Nanobody replacements against FAD synthase from Methanomicrobia

The surface that this nanobody covers on FAD synthase from Methanomicrobia is a mixed one, where helices and loops flank a set of strands and nonpolar side chains lie among charged ones. All structures and binding effects described here are predicted by a model, and none is an experimental result.

Target, possibly one domain of the enzyme: MVRVLATGTFELLHPGHLLFLEEAKRLGDELFVIIGRDVNVKKQKRTPIIPEEQRLKMVSALRMVDKAMLGSEKDMYDPLYSIKPDIVAIGYDQDFDEDKLERGLRERGFQSKVIRIKKQNSNAFCKVEEIIRLMSELKLKSGSELESEPGEE

Starting nanobody: QVQLQESGGGLVQAGGSLTLSCAVSGLISDYYDVGWFRQAPGKEREFVAAINTLTGRTYYTDSVKGRFTISRDNAKNTVFLQMNSLKPEDTAVYYCAADRFVSRGFLTREDEYAYWGQGTQVTVSS

Here is the predicted structure of the unmutated complex.
Amino acid sequence: MVRVLATGTFELLHPGHLLFLEEAKRLGDELFVIIGRDVNVKKQKRTPIIPEEQRLKMVSALRMVDKAMLGSEKDMYDPLYSIKPDIVAIGYDQDFDEDKLERGLRERGFQSKVIRIKKQNSNAFCKVEEIIRLMSELKLKSGSELESEPGEE
Amino acid sequence: QVQLQESGGGLVQAGGSLTLSCAVSGLISDYYDVGWFRQAPGKEREFVAAINTLTGRTYYTDSVKGRFTISRDNAKNTVFLQMNSLKPEDTAVYYCAADRFVSRGFLTREDEYAYWGQGTQVTVSS
């Protein structure tokens, strides 16, 4: 039984997330997904709009995902001791050094191979930041239209 | 630290009913794998029931279908096993099992669960 691990924030699921997870599933028999914790995402980016419990629920419902859990706030390797993955799949645009990650895994007793999924979907919205930006522009346009109405703010 | 504590076992006459409870603590999510197993004297531990915490759907081993009901309280901290129409063959130590993962399907093998309670004895007399 080949166990594949994928990780991510998975805020506002889009076709790029699905392609990544589908390709990760094809690498083995069972796909495990670790969802980034709100506090950890905040340290690297901005505070997530979609809280971790909702992101977990959404990912857990995906057909290619066999098991999912929230990650650790303190030790990113802690869940791996119960998963014992054979493969760690990373997305084409995830900021990981493949060799450094593989070395870190081996230093902790894991025999996992790191595989970067290079397949991409260029035909759909595949970046959460772009989706959020466009939605913000729509809200500003709607607010401007409301404020343009006579006698209203 | 995940901890599971069963309660509600005891002695009951055939045809009677019992409700087992499993207090679940230390899980950081309302969504987790959870179910019940049992071990009769001289037998291997066997799956009894599971509940899918995403959908609320339940799954039972054939020998208990229609008699046992697994459920979870509104606070998501307690898992119940309502056992009706009990038979002497239901005599066993009952274990609650859970994991930090949430799965789309049902887990019926004991090696798929990381956390276990100490068990509670159910004895059904003729």

Numbering runs sequentially along each chain and follows no antibody scheme. The binder's CDR1 and CDR2 loops meet the target helix that carries Glu53 and Lys57, while CDR3 lies against the strand from Lys67 to Leu70 and the loop before it. Each trial is made on, and compared with, the best design so far, called the reference.

The first trial changes binder Tyr31 to Leu and Val102 to Lys. Tyr31, in CDR1, rests against target Lys57, while Val102, in CDR3, touches target Leu56 and shares a backbone hydrogen bond with Ala68. The modelled interface deteriorates sharply. No dependable placement on the target emerges. A long, charged lysine may be unwelcome beside Leu56, but the loss of the tyrosine ring could matter as much.

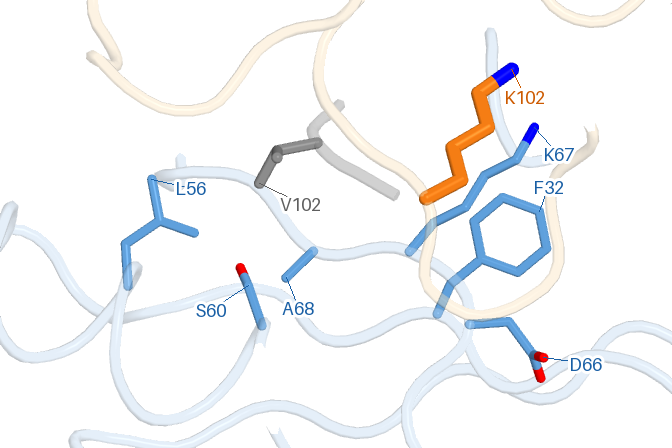
Val102 to Lys, laid onto the reference pose near target Leu56, Ser60 and Ala68, with the old side chain gray, the new one orange and target residues blue. Only one of the repeated predictions is pictured each time, with dashes for its possible hydrogen bonds; a bond that most other predictions lack is treated as absent in the text.

Trial 2 changes Leu54 to Glu in CDR2, where the leucine lies against target Lys57 and Ser60. Predicted affinity falls steeply, and the model cannot settle on a binding arrangement. Although a glutamate might seem a natural partner for Lys57, the leucine probably uses the lysine's hydrocarbon stem as a nonpolar surface, which a carboxylate would cover poorly.

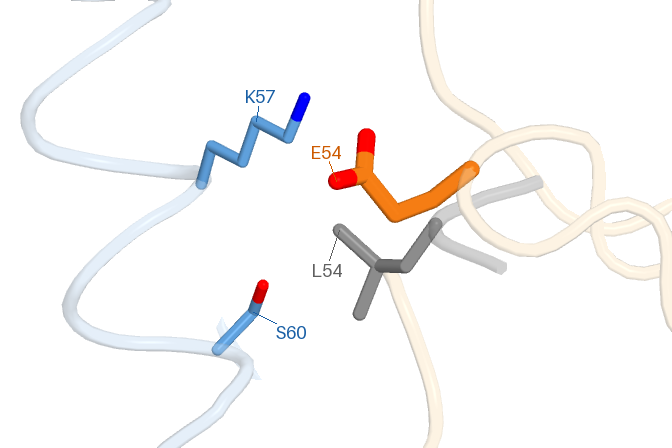
Leu54 to Glu, with target Lys57 and Ser60.

Trial 3 combines Arg100 to Met with Arg104 to Leu, both in CDR3. Arg100 touches target Met69 and forms a salt bridge with Asp78. Arg104 leans on target Arg63 and hydrogen bonds to the backbone of Leu62, Arg63 and Val65. This variant is far less likely to bind, by the model, and its position is uncertain. Neither new side chain can make the arginines' polar contacts, though the pair does not reveal which loss counts more.

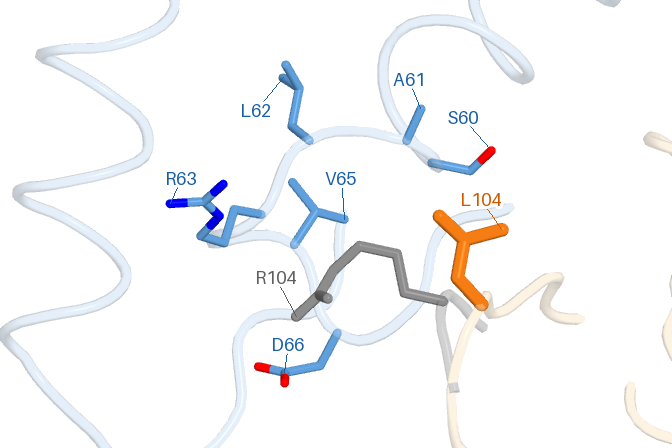
Arg104 to Leu beside the target loop containing Leu62, Arg63, Val65 and Asp66.

In trial 4 the replacement is Phe101 to Trp. This CDR3 ring sits among target Phe32, Lys67, Ala68, Met69 and Ile83. Predicted affinity is essentially unchanged, so the reference stays. Tryptophan keeps those neighbours, reaches Ile34 and hydrogen bonds to Ser82, while binder Leu107 loses touch with target Lys67. The site seems to have room for a larger aromatic group without rewarding it.

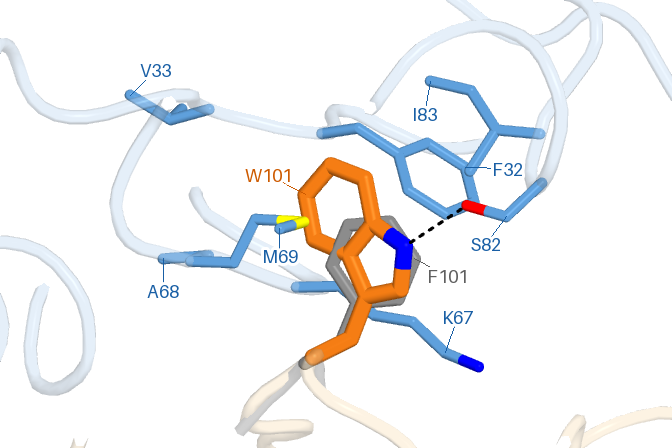
Phe101 to Trp among target Phe32, Met69, Ser82 and Ile83.

Trial 5 changes Ile28 to Val in CDR1, shortening a side chain that touches target Leu70. The modelled interface holds about level, and the replacement is not kept. Valine contacts target Arg37 as well as Leu70, binder Ser29 also meets Leu70, and binder Leu107 again leaves Lys67. Isoleucine's extra methyl group appears dispensable.

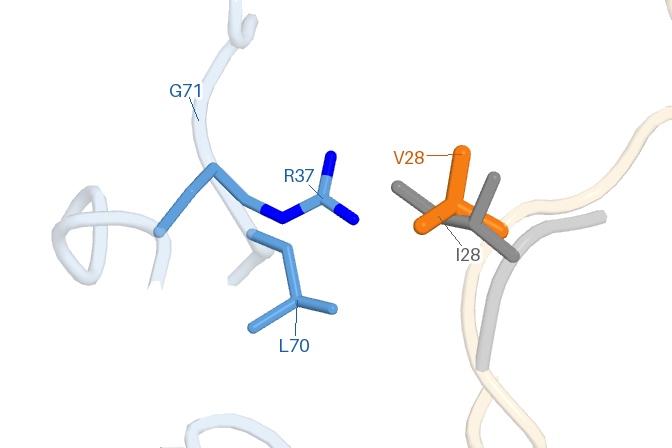
Ile28 to Val, with target Arg37 and Leu70.

Trial 6 changes Arg104 to Trp, exchanging the side chain that bonds to the backbone of the target's Leu62 to Val65 loop. Predicted affinity drops a long way, with no reliable complex to inspect. Arginine carries several hydrogen bond donors on a flexible stem, and a rigid indole with a single donor probably cannot satisfy the same carbonyl oxygens.

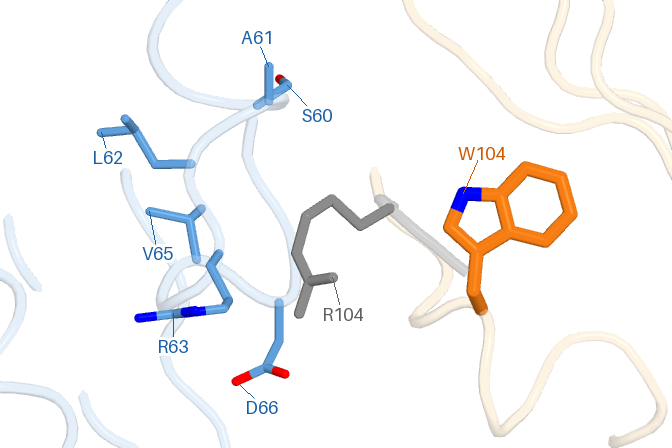
Arg104 to Trp, laid onto the reference pose beside target Leu62, Arg63 and Val65.

Trial 7 pairs Ser29 to Gly with Arg104 to Gly. Ser29, in CDR1, hydrogen bonds to target Glu53, and Arg104 holds the target loop around Arg63. By the model, the design becomes much less likely to bind. Its placement is unresolved. Glycine removes both side chains and may loosen both binder loops, so the value of Ser29 alone remains unknown.

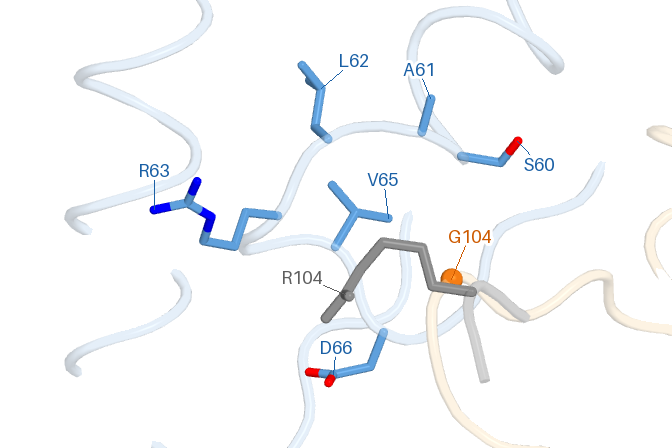
Arg104 to Gly, with target Leu62, Arg63 and Val65.

Trial 8 changes Ser29 to Arg and Phe101 to His, at the hydrogen bond to target Glu53 and the ring contact with target Phe32, Met69 and Ile83. The modelled interface deteriorates severely, leaving no trustworthy arrangement. Histidine may be too polar for those nonpolar neighbours, or arginine too bulky for the serine's place despite the nearby acid.

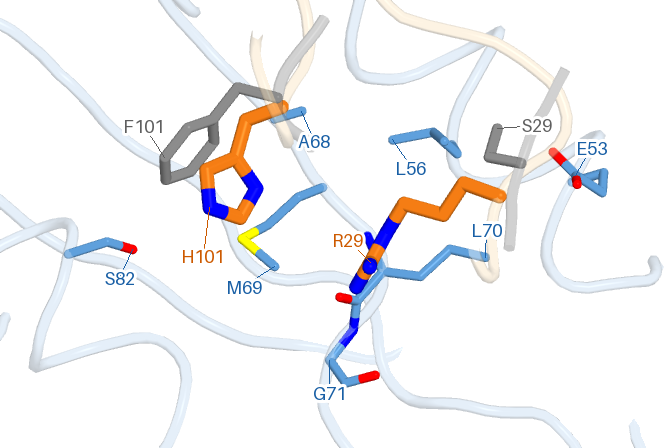
Phe101 to His and Ser29 to Arg, laid onto the reference pose near target Glu53, Met69 and Leu70.

Trial 9 makes two CDR3 replacements, Ser103 to Trp and Glu112 to Trp. Ser103 only grazes target Asp66 and Lys67, and Glu112 has slight contact with Lys67. There is a large fall in predicted affinity, and the model finds no convincing fit. Such light contacts explain little, but either bulky ring could disturb the shape of CDR3 or suit this charged patch poorly.

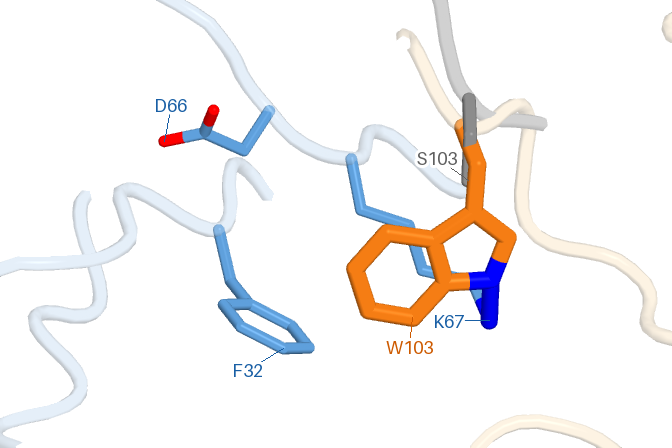
Ser103 to Trp near target Phe32, Asp66 and Lys67.

Trial 10 changes Tyr31 to Asn, at the CDR1 ring that lies against target Lys57. The variant is much less likely to bind, by the model, which cannot place it with assurance. A broad aromatic face can cover a lysine's stem and attract its charge. Asparagine lacks that face, as does the leucine of trial 1, so the ring is plausibly what matters.

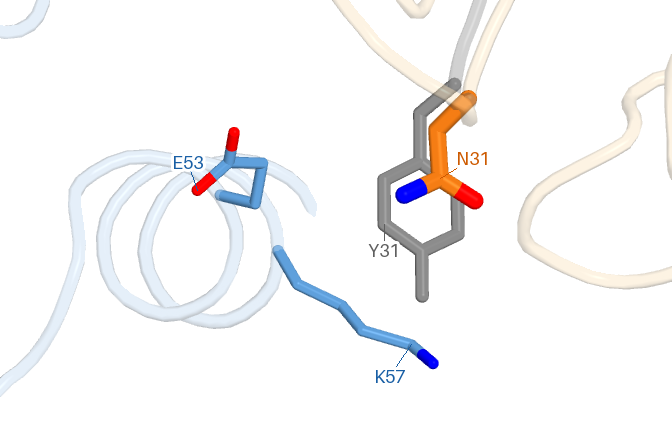
Tyr31 to Asn, with target Glu53 and Lys57.

In trial 11, Phe101 to Tyr adds a hydroxyl to the ring surrounded by target Phe32, Met69 and Ile83. Predicted affinity falls heavily, and the binding geometry becomes uncertain. Since tryptophan is tolerated, overall size is an unlikely cause. A hydroxyl at the ring's tip may lack space or a partner, whereas tryptophan's polar group can reach target Ser82.

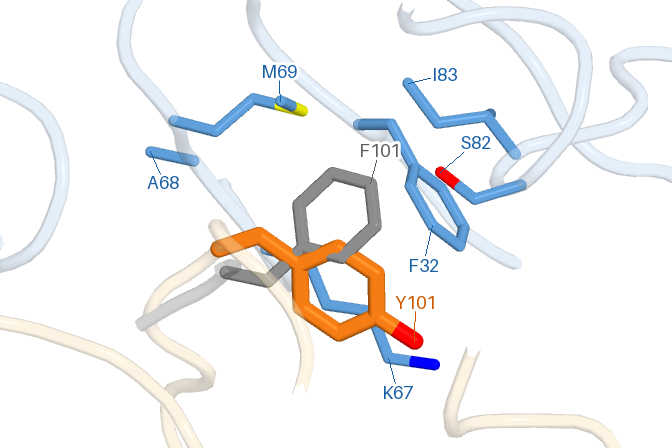
Phe101 to Tyr among target Phe32, Met69, Ser82 and Ile83.

Trial 12 changes Val102 to Met, where the binder touches target Leu56 and pairs its backbone with Ala68. The modelled interface deteriorates greatly, and no clear docking remains. Methionine is nonpolar, so charge cannot be the cause. Compact, branched valine favors an extended backbone, and a longer side chain, whether this one or the earlier lysine, may crowd the pairing with the target strand.

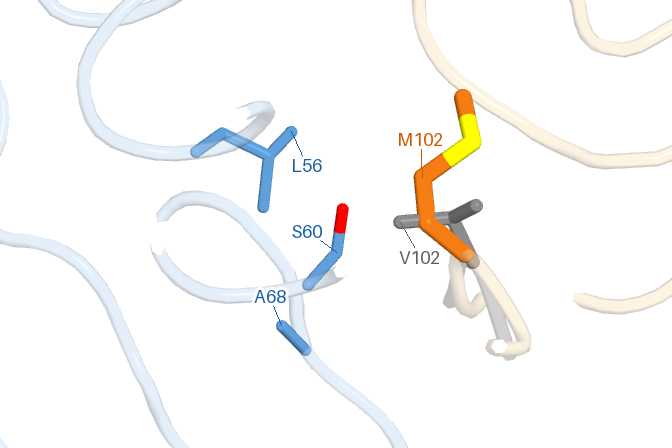
Val102 to Met, with target Leu56, Ser60 and Ala68.

Trial 13 changes Leu107 to Arg in CDR3, where the leucine rests on target Lys67. Predicted affinity rises, and this design becomes the reference. Arginine still touches Lys67 and adds a salt bridge with target Glu30 and a hydrogen bond to the backbone of Asp66. These polar contacts apparently outweigh the repulsion from Lys67, suggesting that leucine makes poor use of a charged patch.

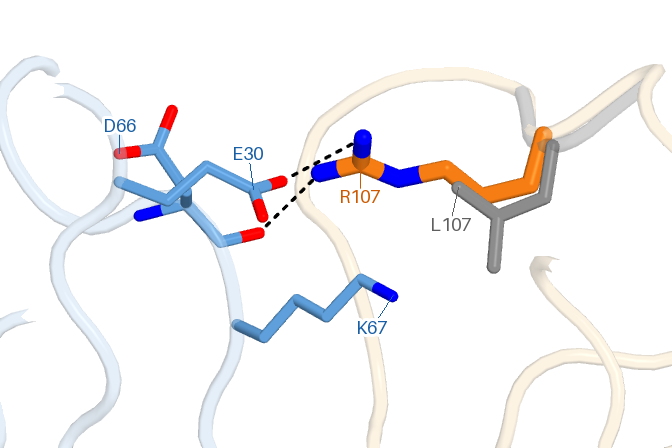
Leu107 to Arg, with target Glu30, Asp66 and Lys67.

Trial 14, on the design carrying Arg107, changes Arg104 to Pro. Here Arg104 lies against target Arg63 and hydrogen bonds to the backbone of Leu62 and Arg63. By the model, binding is far less likely, and no well-defined complex forms. Proline also constrains the backbone, but the simplest reading is that it, like tryptophan, leucine and glycine, cannot supply arginine's hydrogen bonds.

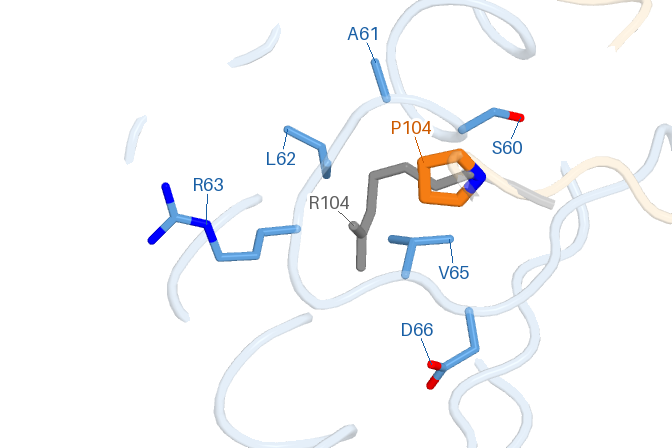
Arg104 to Pro beside target Leu62, Arg63 and Val65.

Trial 15 combines Asp30 to Glu in CDR1 with Arg107 to Glu. Binder Asp30 makes a backbone hydrogen bond to target Glu53, with the two acids close together. Arg107 pairs with target Glu30, bonds to the backbone of Asp66 and touches Lys67. The modelled interface improves, and both replacements pass into the reference.

The new binder Glu30 keeps the aspartate's contacts. Glu107 forms a salt bridge with target Lys67, though it lies near the like charge of target Glu30, which now pairs with binder Arg109. Binder Arg104 gains a salt bridge and a backbone hydrogen bond with target Asp66, while Val102 loses contact with Leu56. Because the patch offers both charges, either sign at position 107 can find a partner. The reorganized pairing may explain the gain, but neither replacement is tested alone.

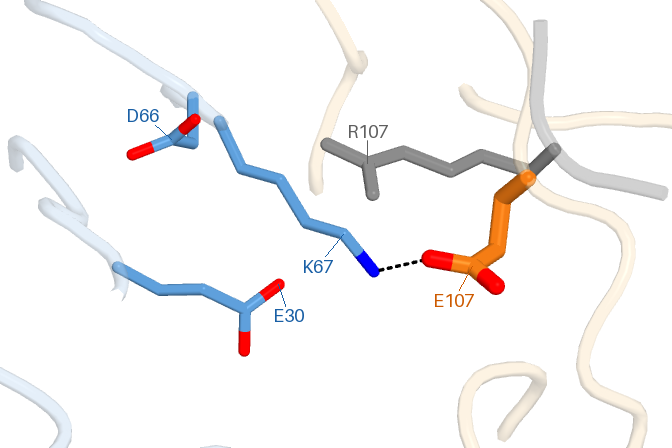
Arg107 to Glu, with target Glu30, Asp66 and Lys67.

Trial 16 changes Arg109 to Leu in CDR3. The arginine forms a salt bridge with target Glu30 while sitting near the positive Arg3 and Lys67. Predicted affinity falls markedly. Leucine makes no lasting contact with the target, binder Glu112 loses its salt bridge with target Arg3, and Glu107 is no longer near target Glu30. Arg109 seems to support a network of charges worth more than the repulsion it brings.

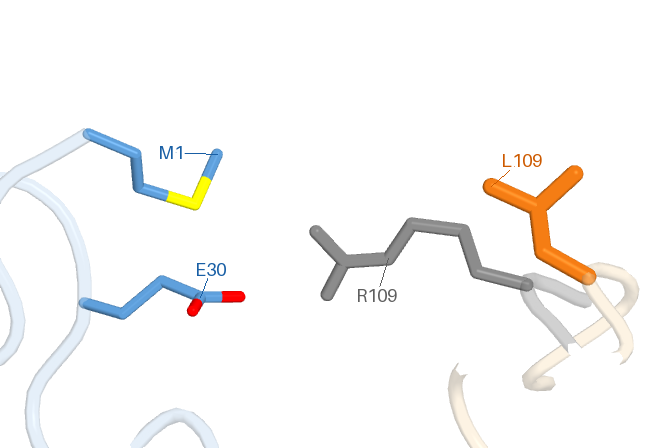
Arg109 to Leu, with target Met1 and Glu30.

Trial 17 changes Ile28 to Leu, where the isoleucine now only brushes target Arg37, Glu53 and Leu70. The modelled interface deteriorates substantially. Leucine lightly touches target Arg37, Met69, Leu70 and Asp78, binder Tyr31 gains contact with Glu53, and Glu107 shifts away from target Glu30. These contacts do not explain so large an effect. Branching next to the backbone, shared by isoleucine and the valine tolerated earlier, may help shape CDR1.

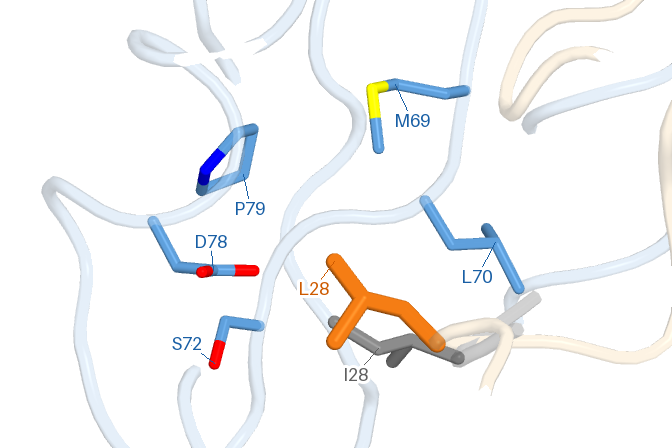
Ile28 to Leu, with the old binder laid onto the new pose near target Met69, Leu70 and Asp78.

The best design overall comes from trial 15 and differs from the start by Asp30 to Glu and Leu107 to Glu. It is far more likely to bind than the starting nanobody, by the model, although confidence in its predicted interface is only moderate.

Final nanobody: QVQLQESGGGLVQAGGSLTLSCAVSGLISEYYDVGWFRQAPGKEREFVAAINTLTGRTYYTDSVKGRFTISRDNAKNTVFLQMNSLKPEDTAVYYCAADRFVSRGFETREDEYAYWGQGTQVTVSS

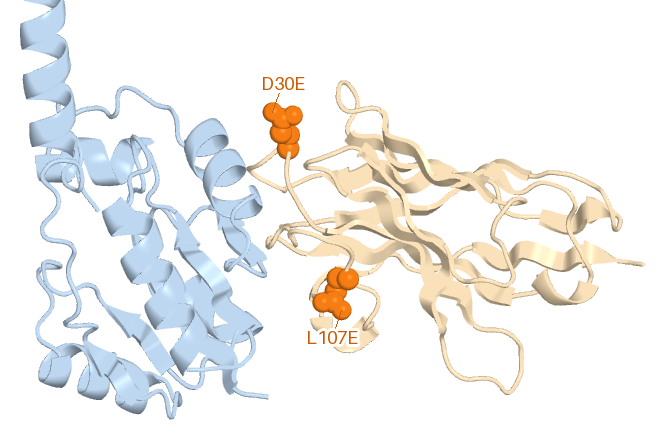
The whole final complex, with the target pale blue, the binder pale orange and the side chains that differ from the start as orange spheres.

The predictions favor a binder whose CDR3 carries the centre of the interface. Position 101 wants phenylalanine or tryptophan against target Phe32, Met69 and Ile83, position 102 a compact valine with its backbone bonded to Ala68, and position 104 an arginine for the loop from Leu62 to Asp66. Along the target helix, Tyr31 and Leu54 supply aromatic and nonpolar cover for Lys57, and nearby position 28 suits isoleucine or valine. Binder Arg100 and Ser29 have partners in target Asp78 and Glu53, though neither is changed alone.

At the patch of target Arg3, Glu30 and Lys67, the predictions favor complementary charges, best supplied here by binder Glu107, Arg109 and Glu112 in a design that also carries Glu at position 30. They argue against replacing Arg104, putting tyrosine at 101, lengthening 102, placing leucine at 28 or 109, adding tryptophans at both 103 and 112, and trading the side chains that cover Lys57 for small polar or acidic ones.